# Fitting a two-helix minibinder to a nuclear transport factor 2 family protein

The surface this binder covers is a patchwork: the arginine-bearing end of a helix, several loops rich in proline and glycine, and a few greasy side chains rising from neighboring strands. It belongs to our target, a nuclear transport factor 2 family protein from Actinomycetes. The binder, 67 residues long, lays two helices across it. All the structures and binding effects described here come from computation, and none has been measured.

Target sequence: MPDIDELARGYLASWNESDPAARRALVDALWTDDARYADPIVSADGRQAIEDVMATAQRRFPGLVYRPAGKVDAHRHAARLTWELAPPGGPAVIIGLAVLITARDRLHRVYGFLDPVPVPVPVPVALPVGVSTAVPATAPATVPTGTLHQELNVDP

Starting binder: SKKLTEEEKEKIKKMIKKLKRVLKTLQKELKKALKQPGNPEARKQAKVYKRFIKNVKRTIKELEEML

Folding the sequences together gives this model.
């Protein structure tokens, strides 16, 4: 029986999965058949519509990846997942939050929030050893919208 | 914070290239949404796309300044 942390990781994996058959298999495995997804841009009822939202997001953000931004906070049937959308290894362009609600050990309702206050000073590459990011002022994390990724707890 | 190796410069250039592709895609989506003035969903989408475009442009500019 997958716990909610595993569901959150799988959730992000599905947004990053570029193969339509593999992405659909993830959606079938992770979501209830009556699941609903909603964010400020789109709402989707059922697995097919949810998969379609993910496919559309990949076309809108070609070459970017969704990754976790911090740890997943989870309890009972709910999780809070902060995520980033970024070029691989690069600075976040969009930051968001997803609230994941489970039923029957699957994702049942997901609400995406977008608060686009991105980090104002991106750190796109690993800094050389001995050079800190002591100067950069960072914006607060934003609430996610309906594009989510699979990389959980990937701290740089 | 200005002494970039050639490797680091190349990584930044690749990021800029990816972001310019994203910018072009978002601009097309915004244009499509703006062509539907009577559709309230398209208006909401246009507002979100404008925000995404602003963020992408800012990030590109900051990366370019590092080169």
């Amino acid at each position: 029986m997958p716990d909610i942390d595993e569901l959150a990781r799988g959730y992000l994996a599905s947004w990053n999965e570029s193969d339509p058959a593999a992405r659909r298999a993830l959606v079938d495995a992770l979501w209830t058949d009556d699941a609903r997804y909603a964010d400020p841009i789109v709402s989707a009822d059922g697995r097919q519509a949810i998969e379609d939202v993910m496919a559309t997001a990949q076309r809108r953000f070609p070459g970017l990846v969704y990754r976790p931004a911090g740890k997943v906070d989870a309890h009972r049937h709910a999780a809070r997942l902060t995520w980033e959308l970024a070029p691989p290894g690069g600075p976040a362009v969009i930051i968001g939050l997803a609230v994941l609600i489970t039923a029957r050990d699957r994702l049942h309702r997901v609400y995406g929030f977008l608060d686009p206050v991105p980090v104002p000073v991106p750190v796109p590459v690993a800094l050389p050893v001995g050079v800190s990011t002591a100067v950069p002022a960072t914006a607060p994390a934003t609430v996610p919208t309906g594009t989510l990724h699979q990389e959980l707890n990937v701290d740089p | 914070s200005k002494k970039l190796t050639e490797e680091e410069k190349e990584k930044i250039k690749k990021m800029i290239k990816k972001l310019k592709r994203v910018l072009k895609t978002l601009q097309k989506e915004l244009k499509k949404a703006l062509k539907q003035p009577g559709n309230p969903e398209a208006r909401k989408q246009a507002k979100v796309y404008k925000r995404f475009i602003k963020n992408v442009k800012r990030t590109i500019k900051e990366l370019e300044e590092m080169l």

The binder's first helix runs from the target's Pro87 loop past Phe61 to Arg60. Its second helix reaches from the target's Ile41, over Ile94 and Leu114, to Val93 and Pro91. Each round mutates the best binder so far, called the reference, and is judged against it.

## The middle of the interface

Round 1 changes phenylalanine 52 to tyrosine. With this mutation in place, the binder is predicted to underperform the reference. The binder's Phe52 rests against the target's Phe61, Ile94 and Leu114, an entirely hydrophobic group. Tyrosine keeps the ring but adds a hydroxyl, which probably has to shed water without finding a hydrogen-bond partner. The variant has no reliable modelled position on the target, so its own contacts are unknown.

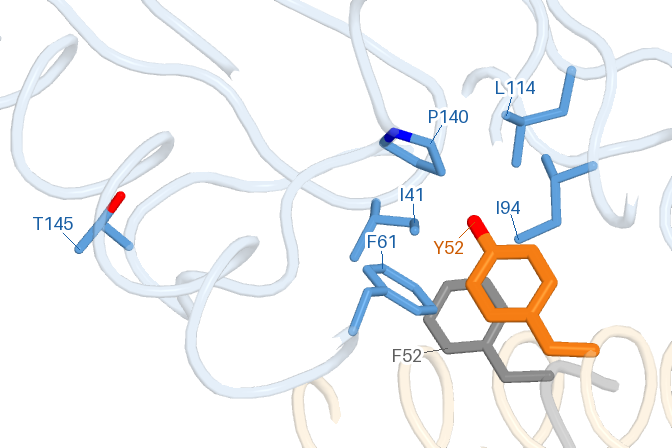
Phenylalanine 52 to tyrosine, with the old side chain in gray, the new one in orange, and target residues including Phe61, Ile94 and Leu114 in blue. Each close-up shows one of several predicted models, with close polar atoms joined by dashes; the text goes by what most predictions agree on, which may be fewer bonds.

Round 2 brings a binder carrying phenylalanine 52 to aspartate and valine 56 to arginine, which falls far below the reference in predicted binding. No dependable complex emerges. Aspartate puts a charge where the ring meets hydrophobic side chains, while arginine adds bulk and charge where Val56 grazes the target's Val93. Burying a charge is costly, so either could be responsible.

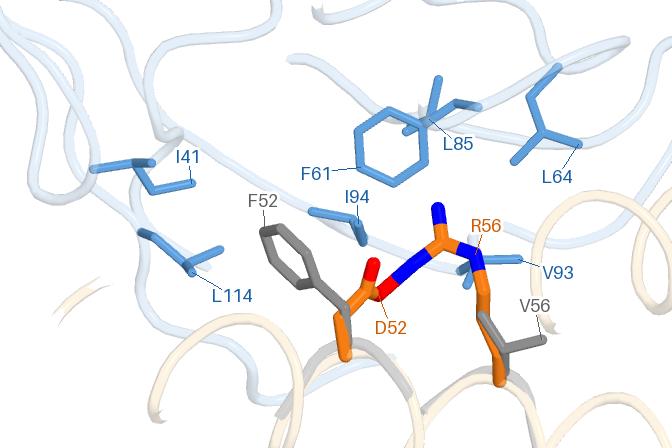
Phenylalanine 52 to aspartate and valine 56 to arginine, overlaid on the earlier pose near the target's Phe61, Val93, Ile94 and Leu114.

In round 3's valine 22 to leucine variant, the computed bond with the target is weaker than in the reference. The binder's Val22 nestles among the target's Phe61, Pro62 and Leu64. Leucine is also greasy but reaches farther, and may simply not fit. That remains an inference, since the variant's placement is uncertain.

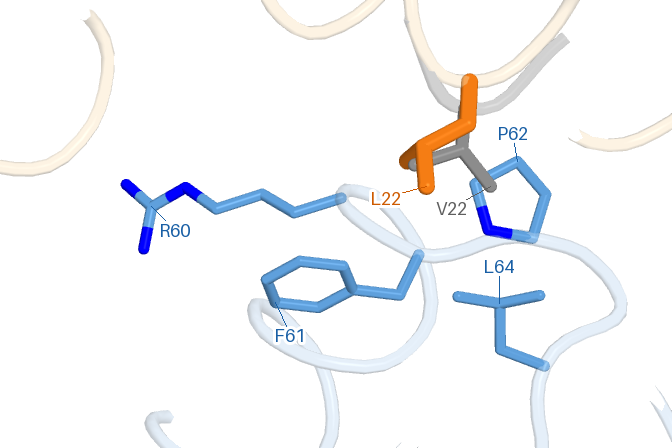
Valine 22 to leucine, overlaid on the earlier pose beside the target's Phe61, Pro62 and Leu64.

## The tail of the second helix

Round 4 takes glutamate 62 to aspartate, and in a word, the prediction is neutral. The binder's Glu62 has no consistent partner, and the shorter aspartate only brushes the target's Val123. The binder shifts and its Tyr49 meets the target's Ile41, with no net benefit. The starting design remains the reference.

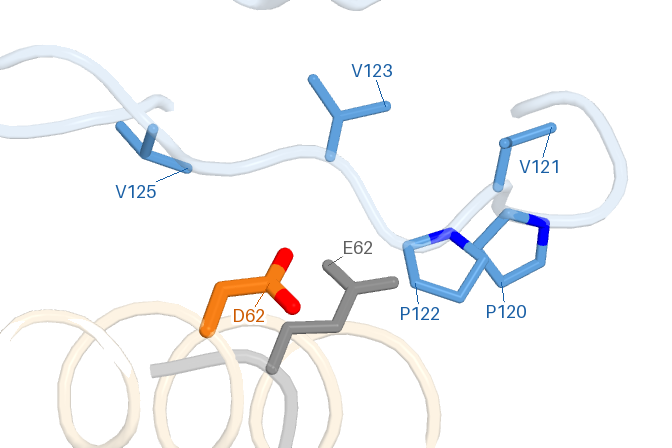
Glutamate 62 to aspartate, near the target's Pro122, Val123 and Val125.

For round 5, threonine 59 to valine, the predicted binding outlook is positive. The binder's Thr59 leans on the target's Val93. Valine keeps that contact and, as the binder resettles, adds the target's Pro91. The two side chains have nearly the same shape, so trading a hydroxyl for a methyl probably just suits these nonpolar neighbors better. Val59 is carried forward.

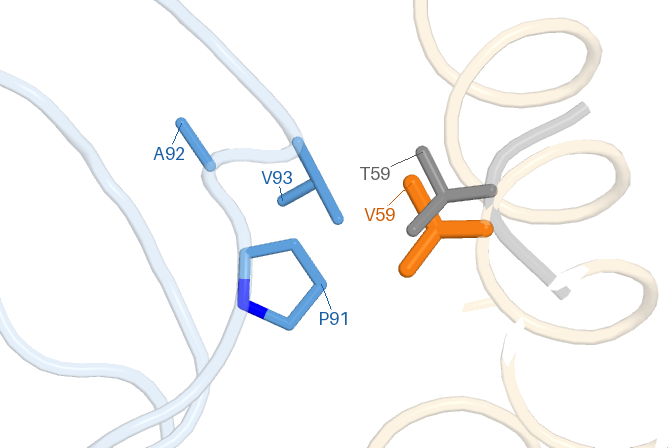
Threonine 59 to valine, beside the target's Pro91, Ala92 and Val93.

## Around the target's Arg60, Phe61 and Ile41

With threonine 25 to tryptophan and lysine 50 to asparagine, the round 6 binder is expected to grip the target far worse. Its Thr25 lies against the target's Arg60 in the reference, whereas Lys50 makes no lasting contact. Crowding by the big tryptophan is the natural suspect, but there is no trustworthy structure to check, and neither mutation is tested alone.

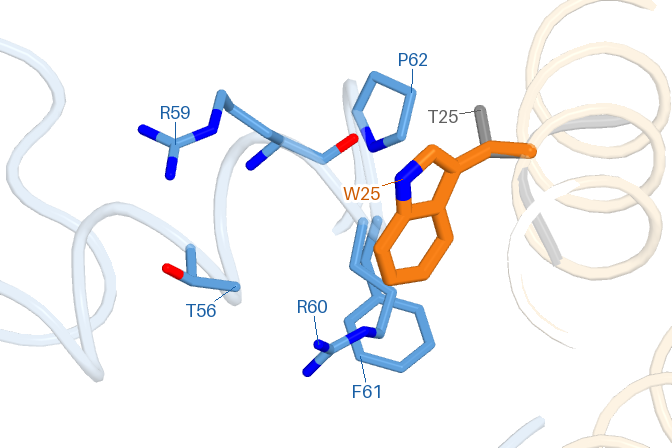
Threonine 25 to tryptophan, overlaid on the earlier pose near the target's Arg59, Arg60 and Pro62.

Round 7 changes phenylalanine 52 to methionine, and the modelled binder appears to trail the reference badly. In the current reference, Phe52 touches the target's Ile41 as well as Phe61, Ile94 and Leu114. The methionine variant finds no convincing placement. Being hydrophobic seems insufficient here: a slim, flexible chain probably cannot fill the space of a flat, rigid ring.

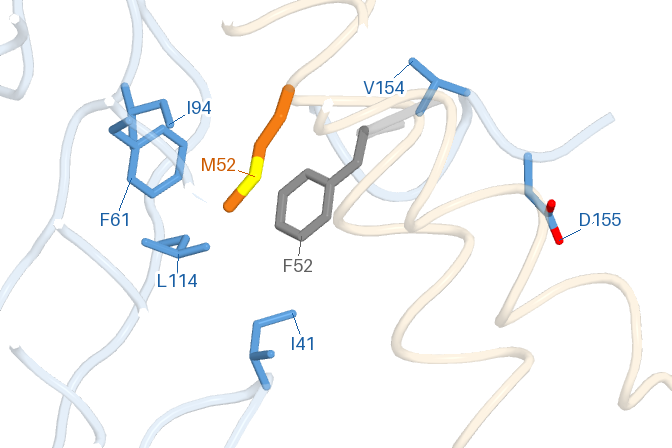
Phenylalanine 52 to methionine, with the target's Ile41, Phe61, Ile94 and Leu114.

Round 8 offers a binder carrying leucine 26 to methionine, which underperforms the reference in computed binding. Both side chains sit against the target's Arg60 and Phe61, and the variant even gains a salt bridge from its Arg51 to the target's Asp115. The contacts do not explain the decline.

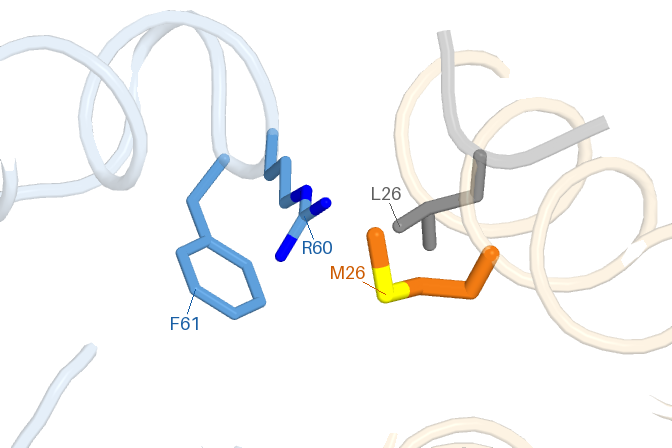
Leucine 26 to methionine, beside the target's Arg60 and Phe61.

In the leucine 26 to phenylalanine variant of round 9, predicted binding is far weaker than in the reference. Leucine's contacts with the target's Arg60 and Phe61 give way to an uncertain arrangement. Together with the methionine result, this suggests that the site prefers leucine's compact, branched shape to either a longer chain or a broad ring.

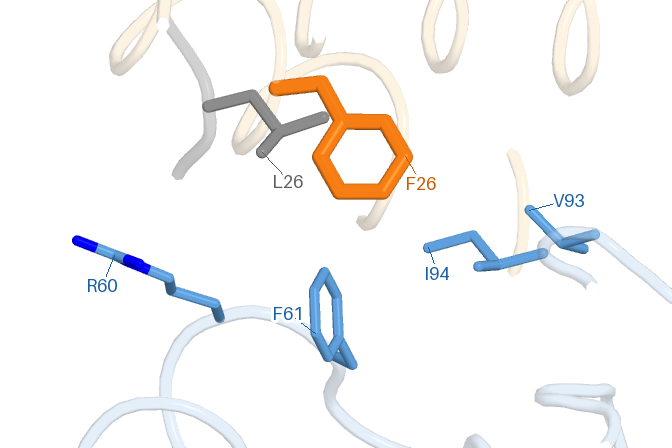
Leucine 26 to phenylalanine, with the target's Arg60, Phe61, Val93 and Ile94.

Round 10 is valine 48 to phenylalanine, and the short version of the prediction is much worse. The binder's Val48 already reaches the target's Ile41, so a ring may have nowhere to go without pushing the proteins apart. The variant cannot be placed with any certainty.

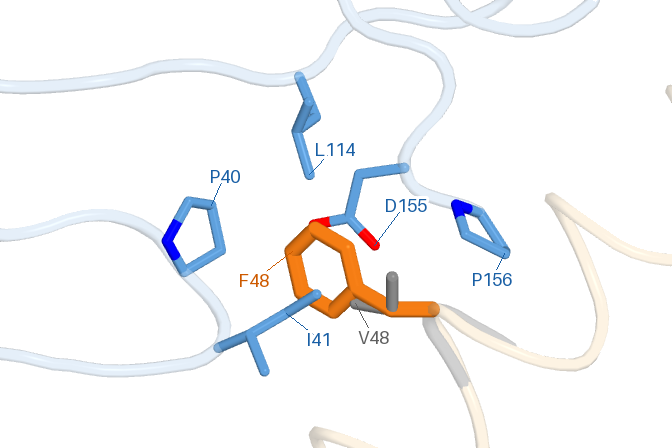
Valine 48 to phenylalanine, overlaid on the earlier pose near the target's Pro40, Ile41 and Leu114.

For phenylalanine 52 to glutamine, in round 11, the computed outlook is strongly negative. A polar amide replaces the ring that joins the target's Ile41, Phe61, Ile94 and Leu114, and no clear binding mode remains. Every replacement tried here is consistent with a site that wants both aromatic shape and a wholly nonpolar surface.

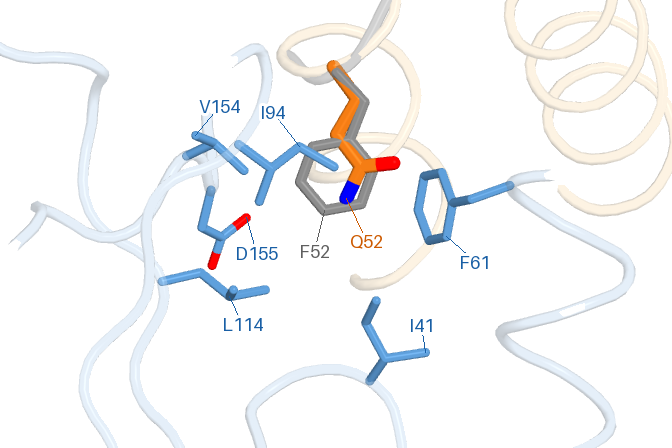
Phenylalanine 52 to glutamine, overlaid on the earlier pose among the target's Ile41, Phe61, Ile94 and Leu114.

## The target's Pro87 loop

With methionine 15 to glutamine, the round 12 binder is predicted to grip the target better. The binder's Met15 lies along the target's Pro87, Gly89 and Gly90. Glutamine still touches Pro87 and forms a hydrogen bond to the backbone of the target's Pro88, which the binder's Lys18 now also contacts. Prolines and glycines offer no polar side chains, but their backbone is often accessible, which may be why an amide suits this loop. Gln15 joins Val59 in the reference.

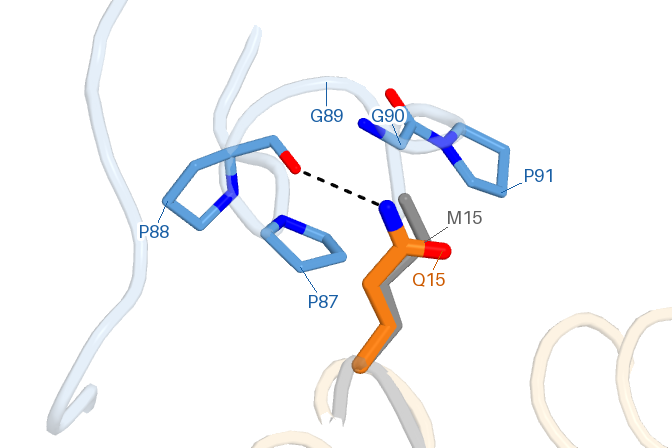
Methionine 15 to glutamine, with the old binder overlaid on the new pose at the target's Pro87, Pro88, Gly89 and Gly90.

Round 13 changes leucine 19 to phenylalanine, and the binder is expected to fall well short of the reference. Its Leu19 fits between the target's Pro87 and Val93. The larger ring may overfill that gap, though the variant's position is too uncertain to confirm it.

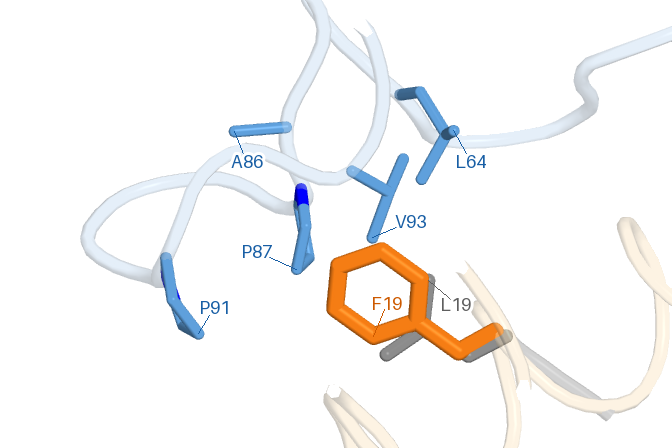
Leucine 19 to phenylalanine, overlaid on the earlier pose near the target's Leu64, Pro87 and Val93.

## The edge by the target's Pro40 and Arg60

Round 14 gives a binder carrying leucine 26 to lysine and lysine 44 to glycine, which greatly underperforms the reference in predicted binding. Beforehand, Leu26 rests on the target's Phe61 and Lys44 skims the target's Pro40; afterward, there is no credible complex. Lysine brings charge to a hydrophobic contact and glycine tends to loosen a helix, so both could contribute.

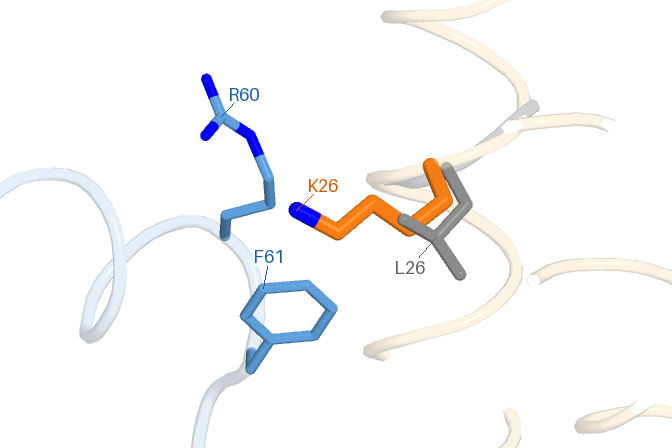
Leucine 26 to lysine, overlaid on the earlier pose beside the target's Arg60 and Phe61.

In round 15's variant, lysine 44 to arginine plus tyrosine 49 to phenylalanine, the modelled bond with the target is far stronger than in the reference. The binder's Arg44 settles against the target's Pro40, which lysine only skims. Phe49 keeps tyrosine's contact with the target's Ile41 and adds Arg60. The binder also shifts, bringing its Leu26 against that same arginine.

Arginine's flat tip may make a better surface for proline, and losing the hydroxyl may let the ring lie more comfortably along the target's Arg60. The credit cannot be divided, and both mutations are carried forward.

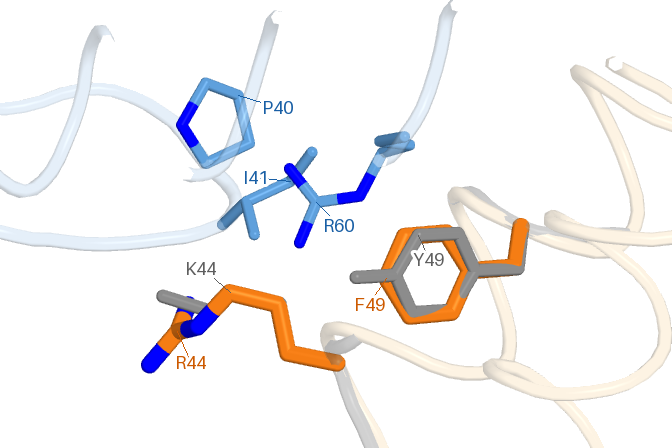
Tyrosine 49 to phenylalanine and lysine 44 to arginine, with the old binder overlaid on the new pose by the target's Pro40, Ile41 and Arg60.

Round 16 pairs serine 1 to threonine with glutamate 29 to leucine. Summed up briefly, the prediction is far worse. Binder position 1 has no stable contact in either form. Glu29, however, lies against the target's Arg60 and forms a salt bridge with it, and leucine does neither. As the binder moves, its Lys18 leaves the target's Pro88, and its Arg21 and Val22 leave the target's Pro62. The missing salt bridge is the likelier cause, although this pairing cannot prove it.

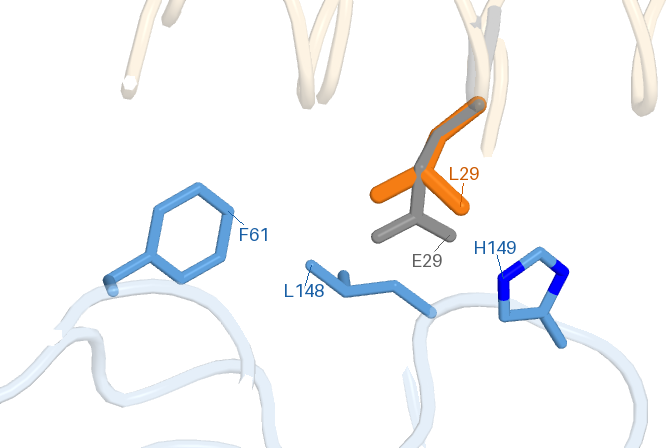
Glutamate 29 to leucine, with the old binder overlaid on the new pose and the target's Phe61, Leu148 and His149 drawn.

For round 17, glutamate 29 to arginine alone, the predicted outlook is sharply negative. The salt bridge is replaced by a positive charge close to the target's positive Arg60. The binder shifts, losing contacts with the target's Gly63 and Leu64, along with a hydrogen bond from its Gln45 to the backbone of the target's Ile41. Both replacements of Glu29 point to the value of a negative charge here.

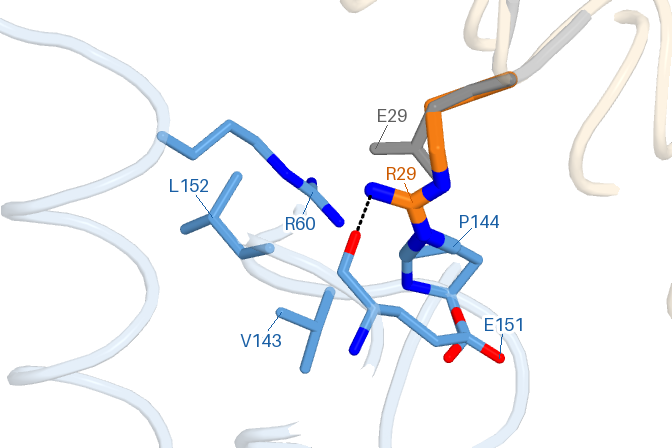
Glutamate 29 to arginine, with the old binder overlaid on the new pose near the target's Arg60.

## Between the target's Gly63 and Pro88

With lysine 18 to phenylalanine, the round 18 binder is computed to grip the target about as well as the reference. The ring touches the target's Gly63 and Pro88, just as lysine does. Elsewhere, the binder's Arg21 and Leu26 part from the target's Pro62 and Phe61, respectively. The extra hydrophobic surface seems to buy nothing overall, and the mutation is not kept.

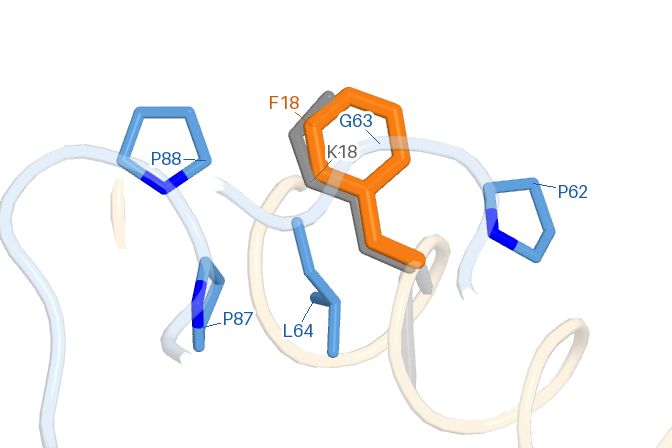
Lysine 18 to phenylalanine, with the target's Pro62, Gly63 and Pro88.

Round 19 changes lysine 18 to threonine, and the binder is predicted to outbind the reference. Threonine keeps the contact with the target's Gly63 but gives up Pro88, and the binder's Leu19 loses the target's Leu64. These losses do not explain the gain. Perhaps a small side chain sits more easily between the loops than lysine or phenylalanine does. Thr18 is kept.

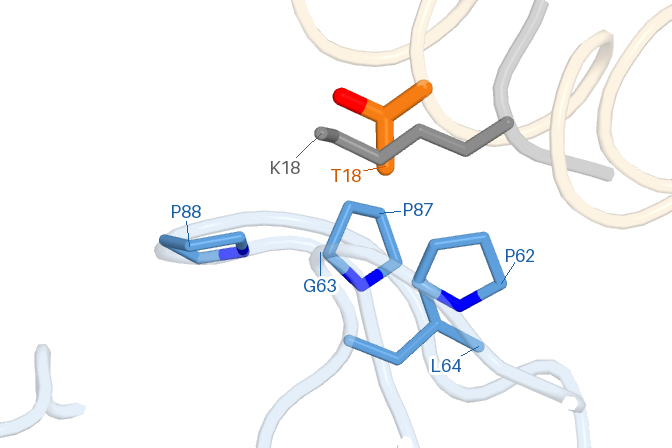
Lysine 18 to threonine, with the target's Gly63, Leu64 and Pro88.

## The whole interface

The round 19 binder is the best overall, with far better predicted binding than the start and a confidently modelled interface. It carries methionine 15 to glutamine, lysine 18 to threonine, lysine 44 to arginine, tyrosine 49 to phenylalanine and threonine 59 to valine.

Final binder: SKKLTEEEKEKIKKQIKTLKRVLKTLQKELKKALKQPGNPEARRQAKVFKRFIKNVKRVIKELEEML

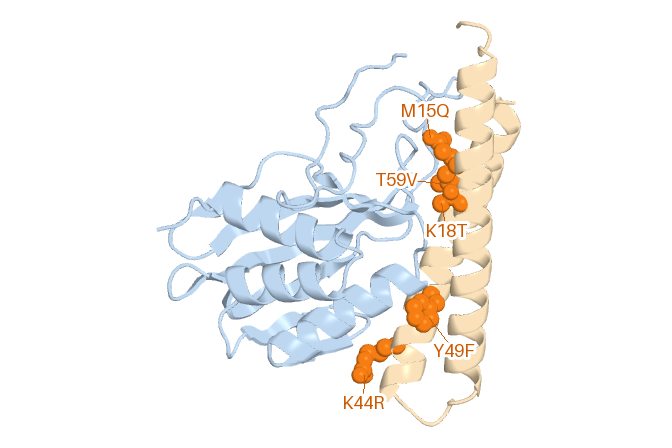
The final complex, with the target in pale blue, the binder in pale orange, and side chains that differ from the start as orange spheres.

## What this target wants from a binder

The predictions favor a closely fitted hydrophobic center. Binder position 52 wants phenylalanine against the target's Ile41, Phe61, Ile94 and Leu114. Around it, the binder's Leu19, Val22, Leu26 and Val48 each do better than the longer or bulkier replacements tried.

Toward the edges, the predictions favor matching the local chemistry: glutamate at binder position 29 for the target's Arg60, glutamine at 15 for the backbone of the target's Pro88 and Gly89, a small threonine at 18 by the target's Gly63, and nonpolar valine at 59 for the target's Pro91 and Val93. The binder's Arg44 and Phe49 are favored as a pair, although only Phe49 retains a clear contact in the final model, with the target's Arg60. The binder's Gln45, Arg51 and Asn55 add hydrogen bonds to the target's backbone, but their importance is untested.

What the predictions discourage is making position 52 polar or removing its ring, forcing aromatic rings into positions 19, 26 or 48, and giving up the negative charge that faces the target's Arg60.